Designing a minibinder against a bacterial DUF4326 domain-containing protein

The chemical problem at this site was its mixture of charge and rings. Arginine-rich loops lay near strands bearing tryptophans, so a partner had to accommodate both flexible, positive side chains and flat aromatic surfaces.

The target was a bacterial DUF4326 domain-containing protein: MPARLQRQRRKGWTAPDGAIYVGRGSRWGNHWVAWRDTDGECWWVSCGGCHHGPFADREEAHQQAADLYRTDLTTPGPHHTRLIDPVPTPADAWKHLRGRDLMCWCRPDLPCHADILLTIANDQHPAF

The starting design was a 74-residue minibinder: QSLEELVEAFFEEEIDAEEFLDKVKKKYTVKQIKKEFLKQLKEKGYPVSEFSEEQIIEDINEEFYEFYPGFRLN

Co-folded model of the target and the binder:
């Protein structure tokens, strides 16, 4: 079963064979960023000048960032917000990521766009 | 606790970005902090073949941004 993996910073850590990096800097990266308000009372999700929120906690914000990634991935055309790079399609995910472990820096206990990619890439009929 | 010890603790995932920045941002300049990060990256054998030092620093900056949006290692 393909899995979501967290890439580690510690010395001696290496990626498992065949795992694909899907974090920022790759074509699969999520440009939606979860962040905590300066006063610490709420959370936001942003890409460029586009802001969503407020959210009650970190997990809710990370879920929203993943949901926005899913929308960008599955909805062609003007539903994109301010993404600079072309967002890959479900067919791209199925073609290139099917059956592969996916890794990024996100903590395993938080929602992540890699969860979206795992689901879409390993579906029998990719969503649009 | 010295800057070297705090950066090491961050790399070993003993403290998170929030705790790290709470302890360092008032005591050290961004230049000092970045210098220590780069020093320890070299000691750990970075960059690896698919990641440059610049990509690793940018990933760290994204983690810092989550808690302190005005803070970057430039």
């Amino acid at each position: 079963m393909p899995a979501r993996l967290q890439r580690q910073r510690r010395k001696g850590w290496t990626a498992p064979d065949g795992a694909i990096y899907v974090g920022r800097g790759s074509r699969w990266g999520n440009h939606w960023v979860a962040w905590r308000d300066t006063d610490g009372e709420c959370w936001w999700v942003s890409c460029g000048g586009c802001h969503h929120g407020p959210f009650a906690d970190r997990e809710e914000a990370h879920q929203q960032a993943a949901d926005l990634y899913r929308t960008d991935l599955t909805t062609p055309g003007p539903h994109h917000t301010r993404l600079i790079d072309p967002v890959p399609t479900p067919a791209d995910a199925w073609k290139h990521l099917r059956g592969r472990d996916l890794m990024c820096w996100c903590r395993p206990d938080l929602p992540c766009h890699a969860d979206i990619l795992l689901t879409i890439a390993n579906d029998q009929h990719p969503a649009f | 606790q010295s800057l070297e010890e705090l950066v090491e603790a961050f790399f070993e995932e003993e403290i998170d970005a929030e705790e790290f920045l709470d302890k360092v941002k008032k005591k050290y300049t961004v230049k000092q902090i970045k210098k220590e990060f780069l020093k320890q990256l070299k000691e750990k054998g970075y960059p690896v073949s698919e990641f440059s030092e610049e990509q690793i620093i940018e990933d760290i900056n994204e983690e810092f941004y989550e808690f302190y949006p005005g803070f970057r290692l430039n």

All structures and all shifts in binding were computed, and none was checked by measurement. Each trial changed binder residues in the parent sequence, meaning the best design up to that point.

Trial 1. Glu62Gln, Glu63Tyr and Tyr65Leu changed the binder's fourth helix. The glutamates had formed salt bridges with the target's Arg24 and Arg9, respectively, and the tyrosine had rested against its Val33 and Trp35. The predicted verdict was severe impairment. No reliable complex emerged, perhaps because negative charge and an aromatic ring were lost together.

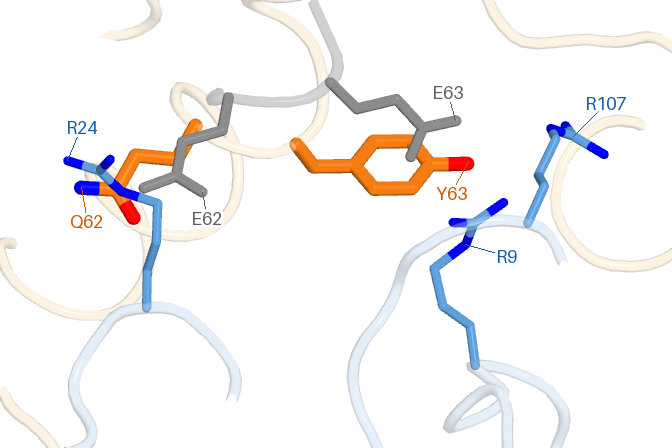
Glu62Gln and Glu63Tyr are shown with target Arg9, Arg24 and Arg107, with old side chains gray, new ones orange and target residues blue. The close-ups each come from a single predicted structure, whose polar contacts are dashed; the text counts only contacts that most of the models share.

Trial 2. Phe51Leu, Tyr65Pro, Glu66Asp and Tyr68Phe came together. Loop residues Phe51 and Tyr68 had contacted target Arg7 and Tyr21 and grazed target Arg36, respectively. Tyr65 had covered target Val33 and Trp35, while Glu66 engaged target Arg36, Trp43, Arg58 and His62. Applied to the parent sequence, these changes strongly disfavored predicted binding. The binder's placement became uncertain; proline may have distorted the fourth helix, though its effect was not isolated.

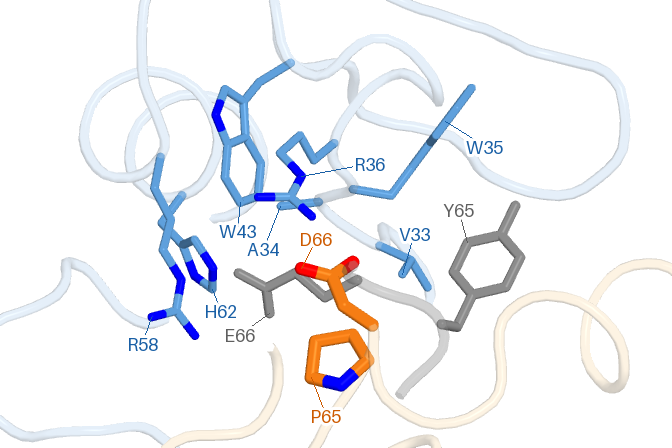
Glu66Asp and Tyr65Pro are shown with target Val33, Trp35, Arg36, Trp43, Arg58 and His62.

Trial 3. Glu18His changed the second helix, and Gln55His, Glu66Asp and Phe67Asp the fourth. Glu18 had paired with target Arg36, and Gln55 had hydrogen-bonded to target Arg24's backbone. Glu66 and Phe67 had both engaged target Arg36, Trp43 and Arg58. Here the computed call was that binding went sharply down. No dependable arrangement was found, possibly because several partners of Arg36 changed at once.

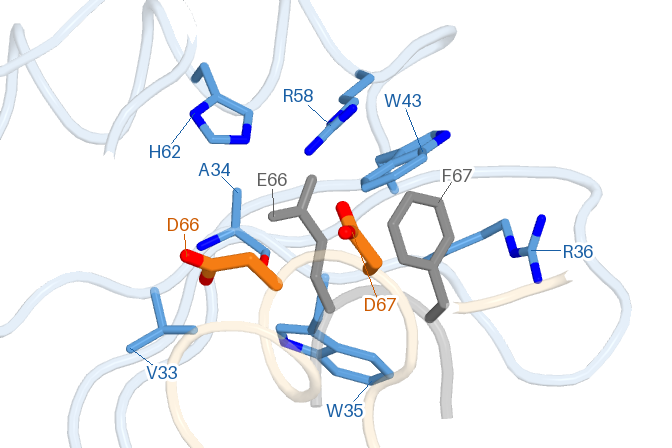
Glu66Asp and Phe67Asp are shown with target Arg36, Trp43, Arg58 and His62.

Trial 4. Glu4Lys changed the first helix, while Asp16Glu and Val48Pro changed loops. Only Val48 had touched the target consistently, and just lightly, at Arg7. With these introduced, predicted binding improved. Glu16 now formed a salt bridge with target Arg107, and binder Glu13 lay against target Arg10; Lys4 and Pro48 made no lasting contact. Glutamate's extra reach was a plausible but unisolated cause. All three changes were carried forward.

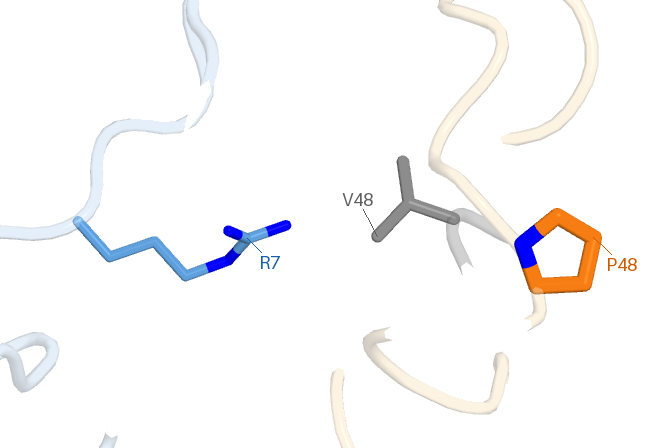
Val48Pro is shown with target Arg7.

Trial 5. Tyr46Ile and Phe51Leu changed a loop, and Glu63Gln and Tyr65Phe the fourth helix. Tyr46 had brushed target Arg9, with which Glu63 formed a salt bridge. Phe51 had contacted target Arg7 and Tyr21, and Tyr65 target Val33 and Trp35. The set presumably made the binder far inferior to the parent sequence in modelled binding. Its position was unresolved, and lost rings or lost charge could have been responsible.

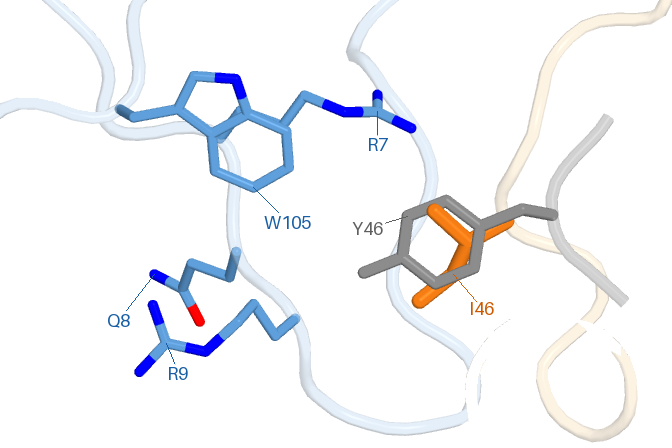
Tyr46Ile is shown with target Arg7, Gln8, Arg9 and Trp105.

Trial 6. Phe11Trp, Tyr46Lys and Gln55Lys came next. Phe11, in the first helix, had leaned on target Arg9 and made a backbone hydrogen bond with target Arg10. Tyr46 had skimmed that same Arg9, and Gln55 by now had no regular partner. Binding was predicted to be much poorer. No credible complex formed in the model; the arginine-rich surface may have repelled the added lysines, or tryptophan may have been too bulky.

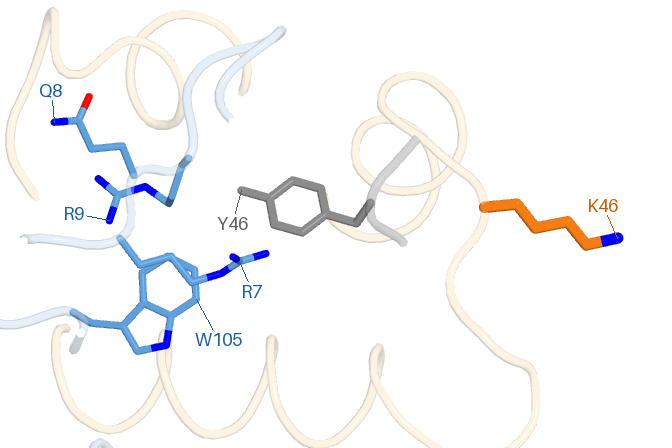
Tyr46Lys is shown with target Arg7, Gln8, Arg9 and Trp105.

Trial 7. Glu50Asp shortened a loop residue that had lain along target Arg7 and formed a salt bridge with it. The computed verdict was essentially no change, and the parent sequence stayed. Asp50 only grazed Arg7, while binder Pro47 gained contact with target Trp13. Either the bridge mattered little here or the new contact compensated.

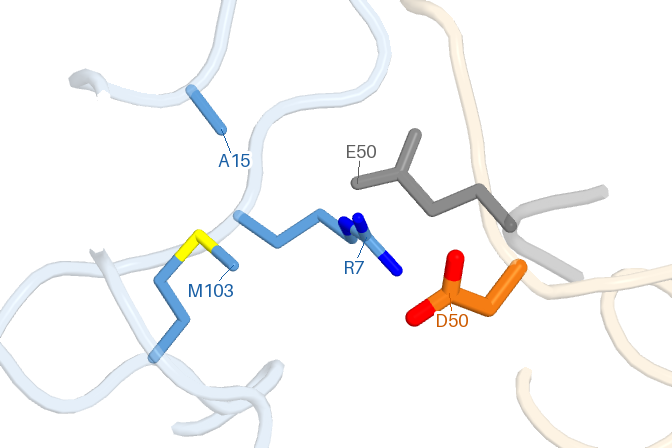
Glu50Asp is shown with target Arg7, Ala15 and Met103.

Trial 8. Glu66Asp was tried alone. This fourth-helix glutamate had lain against target Trp43, with a salt bridge to target Arg58, a hydrogen bond to target His62 and a backbone bond to target Arg36. The change heavily disfavored modelled binding. The binder could no longer be placed reliably. Aspartate kept the charge but was one carbon shorter, so reach probably mattered. This change alone might have accounted for trials 2 and 3.

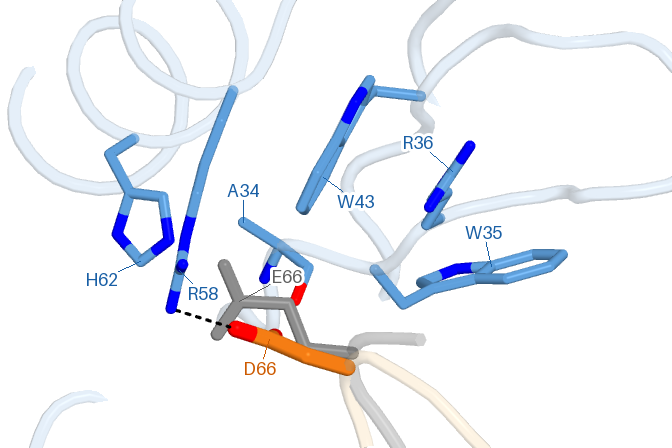
Glu66Asp is shown with target Trp35, Arg36, Trp43, Arg58 and His62.

Trial 9. Glu13Ile replaced a loop residue that had hydrogen-bonded to target Arg9's backbone and rested against target Arg10. The call was that predicted binding went down. Ile13 only skimmed target Gln8, Arg9 and Arg10. Binder Glu12 gained a backbone hydrogen bond to Arg10, but binder Phe10 lost its own to Arg9, and binder Phe67 no longer lay against target Arg36. A branched, hydrophobic side chain seemingly fitted this polar loop poorly.

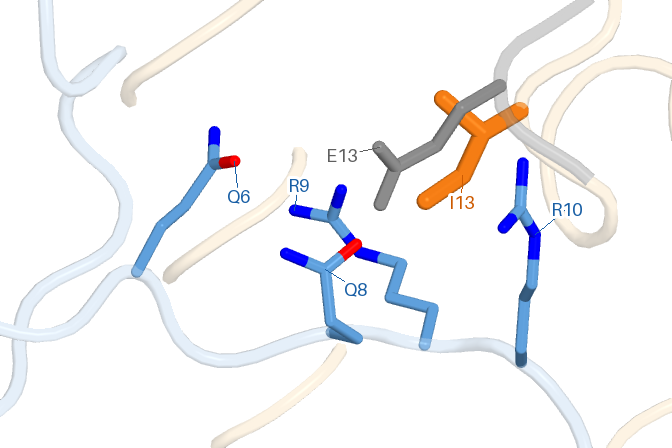
Glu13Ile is shown with target Gln8, Arg9 and Arg10.

Trial 10. Phe10Leu, Glu13Leu and Glu18Met were combined. Phe10, in the first helix, had contacted target Arg9, Glu13 had engaged target Arg9 and Arg10, and Glu18 had paired with target Arg36. Once they were introduced, computed binding declined steeply. No trustworthy arrangement remained. Aliphatic side chains were probably poor substitutes beside these arginines, although the individual effects were inseparable.

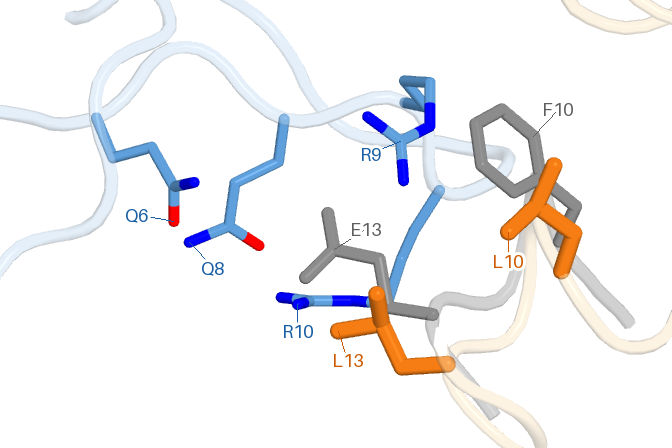
Glu13Leu and Phe10Leu are shown with target Gln8, Arg9 and Arg10.

Trial 11. Glu62His replaced the fourth-helix residue that had lain against target Arg24 in a salt bridge. This made the binder superior to the parent sequence in predicted binding, and it was carried forward. The binder's new histidine hydrogen-bonded to Arg24 and rested against both it and target Val33. A ring offering polar atoms and a flat face apparently served better than charge here.

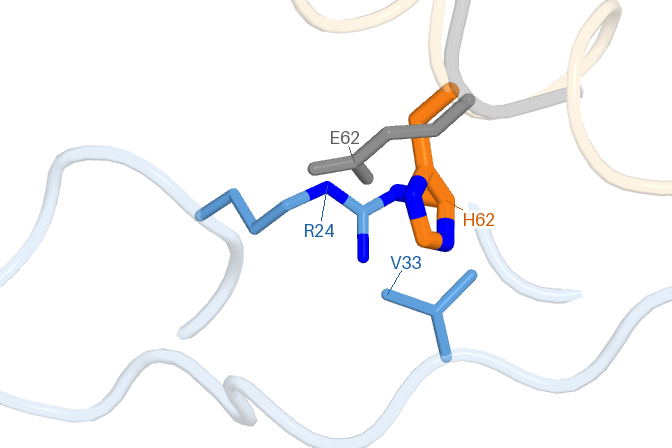
Glu62His is shown with target Arg24 and Val33.

Trial 12. Pro47Asn changed a loop residue that had sat against target Arg9. Binding was expected to be comparable, so the parent sequence was retained. Asn47 found no consistent partner, but neighboring binder Tyr46 gained contact with target Arg10. The proline thus seemed dispensable, perhaps because the loop could adjust.

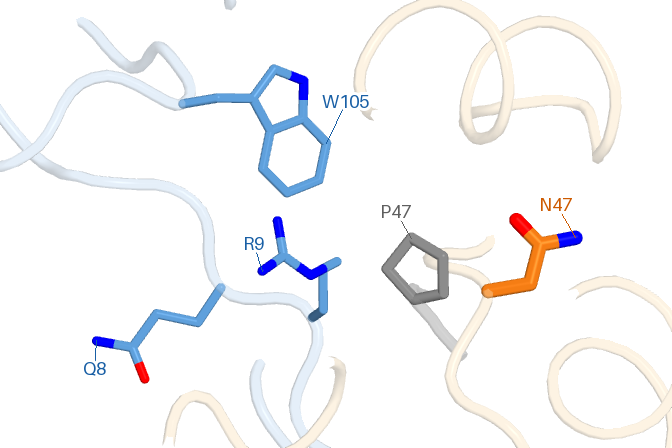
Pro47Asn is shown with target Gln8, Arg9 and Trp105.

Trial 13. Glu16Asp, Glu63Phe, Tyr65Phe and Pro69Glu came together. The glutamates had formed salt bridges with target Arg107 and Arg9, respectively. Tyr65 and loop residue Pro69 had both rested on target Trp35, with Tyr65 also reaching target Val33. The modelled verdict was major impairment. The complex was poorly defined, possibly because charge pairing and the nonpolar cover over Trp35 were both disturbed.

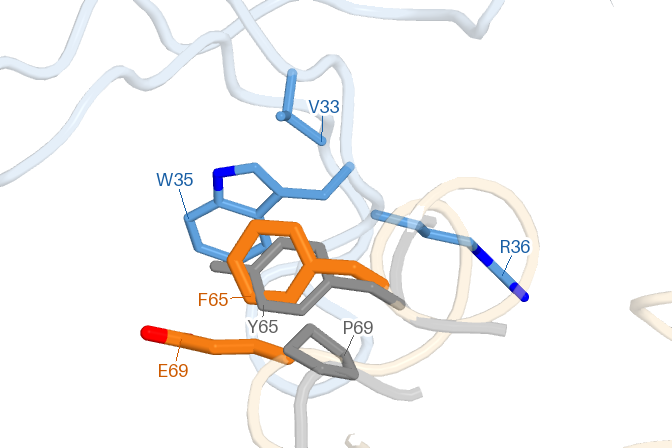
Pro69Glu and Tyr65Phe are shown with target Val33, Trp35 and Arg36.

Trial 14. Phe67Ser replaced the fourth-helix ring that had nestled against target Arg36, Trp43 and Arg58. On its own, it greatly disfavored predicted binding. No convincing placement survived. Small, polar serine presumably could not supply the broad face that tryptophan and arginine side chains readily lie against.

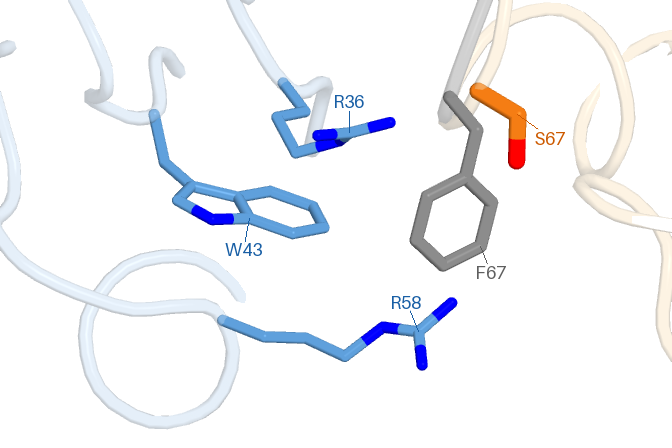
Phe67Ser is shown with target Arg36, Trp43 and Arg58.

Trial 15. Glu16Tyr, Glu50Gly and Glu63Val replaced the salt-bridge partners of target Arg107, Arg7 and Arg9, respectively. The computed call was that binding went far down. The binder had no well-defined position, probably because so much complementary charge had gone. Which loss mattered most remained unknown.

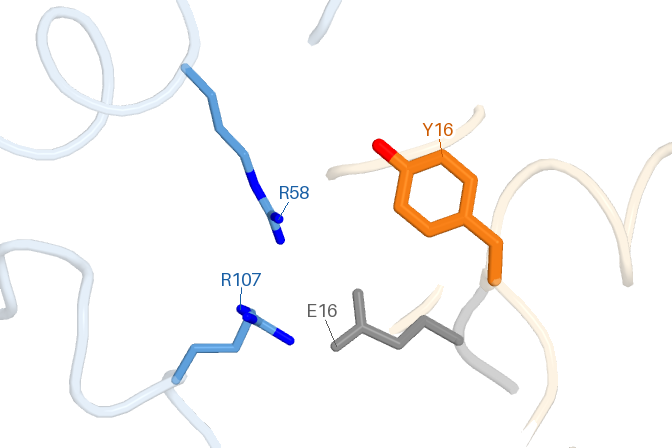
Glu16Tyr is shown with target Arg58 and Arg107.

Trial 16. Glu13Gly, Lys44Glu, Pro47Gly and Glu50Asp were combined. Glu13 had contacted target Gln8 and Arg9's backbone, and Lys44, in the third helix, had brushed target Lys11. Pro47 had rested on target Arg9, and Glu50 had paired with target Arg7. Predicted binding improved greatly, and all four were carried forward. Glu44 and Asp50 formed salt bridges with Lys11 and Arg7, Gly47 bonded backbone to backbone with Arg9, and Gly13 had no regular contact. Binder Tyr46, Pro48 and Ile60 gained contact with target Arg10, Trp105 and Arg9, respectively, while binder Phe10 no longer lay against Arg9. Charge reversal and glycine's flexibility may have let the loops settle together, but no change could be credited individually.

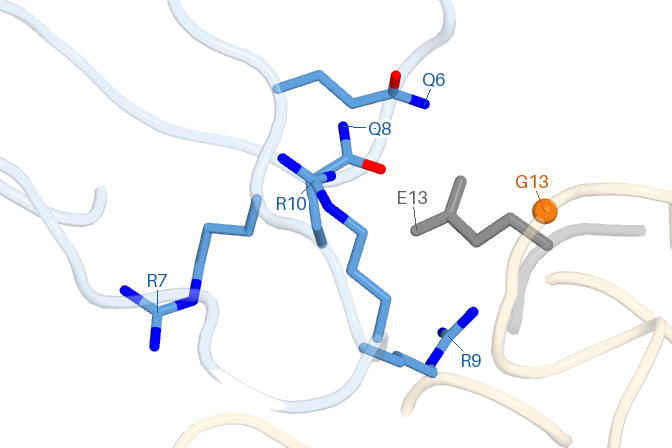
Glu13Gly is shown with target Gln8, Arg9 and Arg10.

Trial 17. Glu18Val, Ile60Met and Phe67Tyr followed. Glu18 had paired with target Arg36, and Ile60, in the fourth helix, had lain against target Arg9. Phe67 had contacted target Arg36, Trp43 and Arg58. The variant was predicted to bind far more weakly than the parent sequence. Val18 merely grazed Arg36, while Met60 kept Arg9, which binder Phe10 also regained. Tyr67 kept Trp43 and hydrogen-bonded to Arg58 but lost Arg36. The loosened hold on Arg36 was a likely cause.

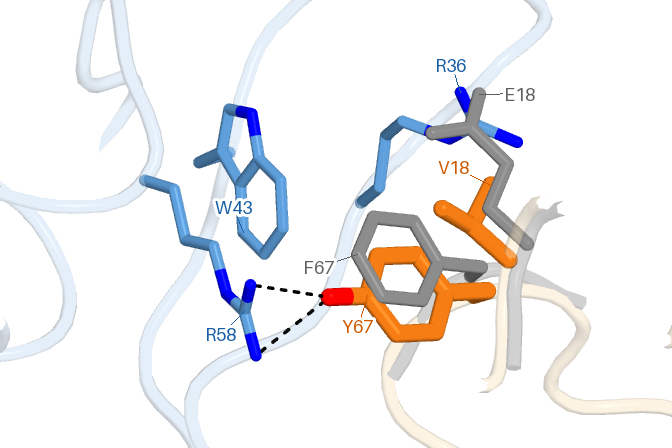
Phe67Tyr and Glu18Val are shown with target Arg36, Trp43 and Arg58.

Trial 18. Tyr46Trp, Ile60Gln and Glu66Leu were introduced. Tyr46 had rested against target Arg10 and Lys11, and Ile60 against target Arg9. Glu66 had engaged target Arg36, Trp43, Arg58 and His62. Binding was expected to be much poorer. The model yielded no secure complex. Leucine could not reproduce glutamate's polar side-chain bonds, though the other changes may have contributed.

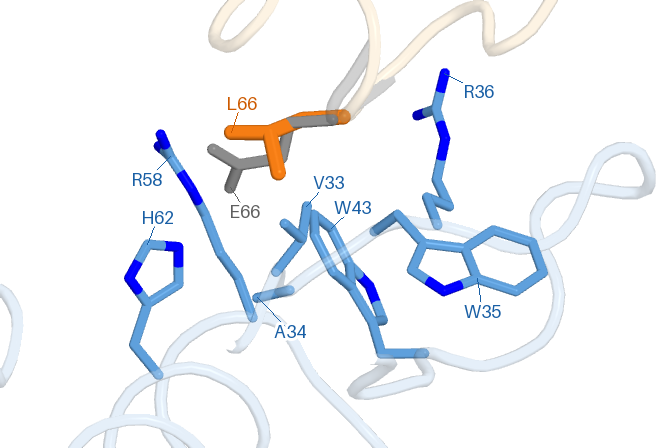
Glu66Leu is shown with target Arg36, Trp43, Arg58 and His62.

The best design came from trial 16 and included the changes from trials 4 and 11. It had a confidently modelled interface and was predicted to bind far better than the starting design.

Its sequence was: QSLKELVEAFFEGEIEAEEFLDKVKKKYTVKQIKKEFLKQLKEEGYGPSDFSEEQIIEDINHEFYEFYPGFRLN

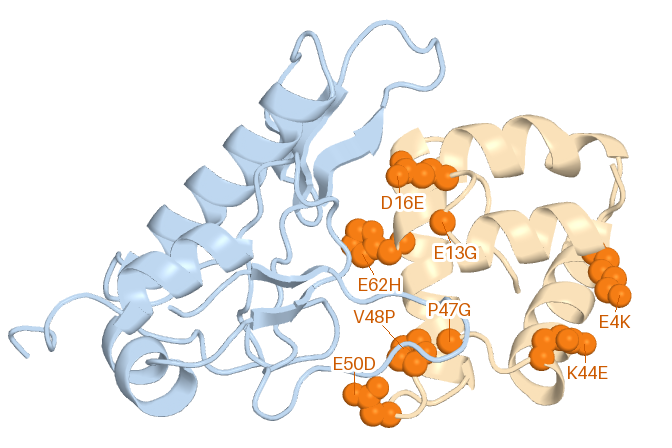
The final complex is shown with the target pale blue, the binder pale orange and side chains that differ from the start as orange spheres.

What, then, did this target want? The predictions most clearly favored two neighbors on the binder's fourth helix: a full-length glutamate at 66, reaching target Arg58 and His62, and phenylalanine at 67, against target Arg36, Trp43 and Arg58. They also preferred histidine to glutamate at binder position 62, beside target Arg24.

Mostly on the evidence of combined changes, they favored acidic residues at binder positions 16, 18, 44, 50 and 63, facing target Arg107, Arg36, Lys11, Arg7 and Arg9, respectively. The favored design also kept rings at 11, 46, 51 and 65 against the target's basic loop and aromatic residues, with Pro69 on target Trp35 and Asp59 hydrogen-bonded to target Trp105. Its glycines at 13 and 47 suggested that small, flexible residues suited those loops.

The predictions argued against shortening Glu66, shrinking Phe67, placing a bulky hydrophobic residue at binder position 13, or stripping several acidic partners from the target's arginines at once.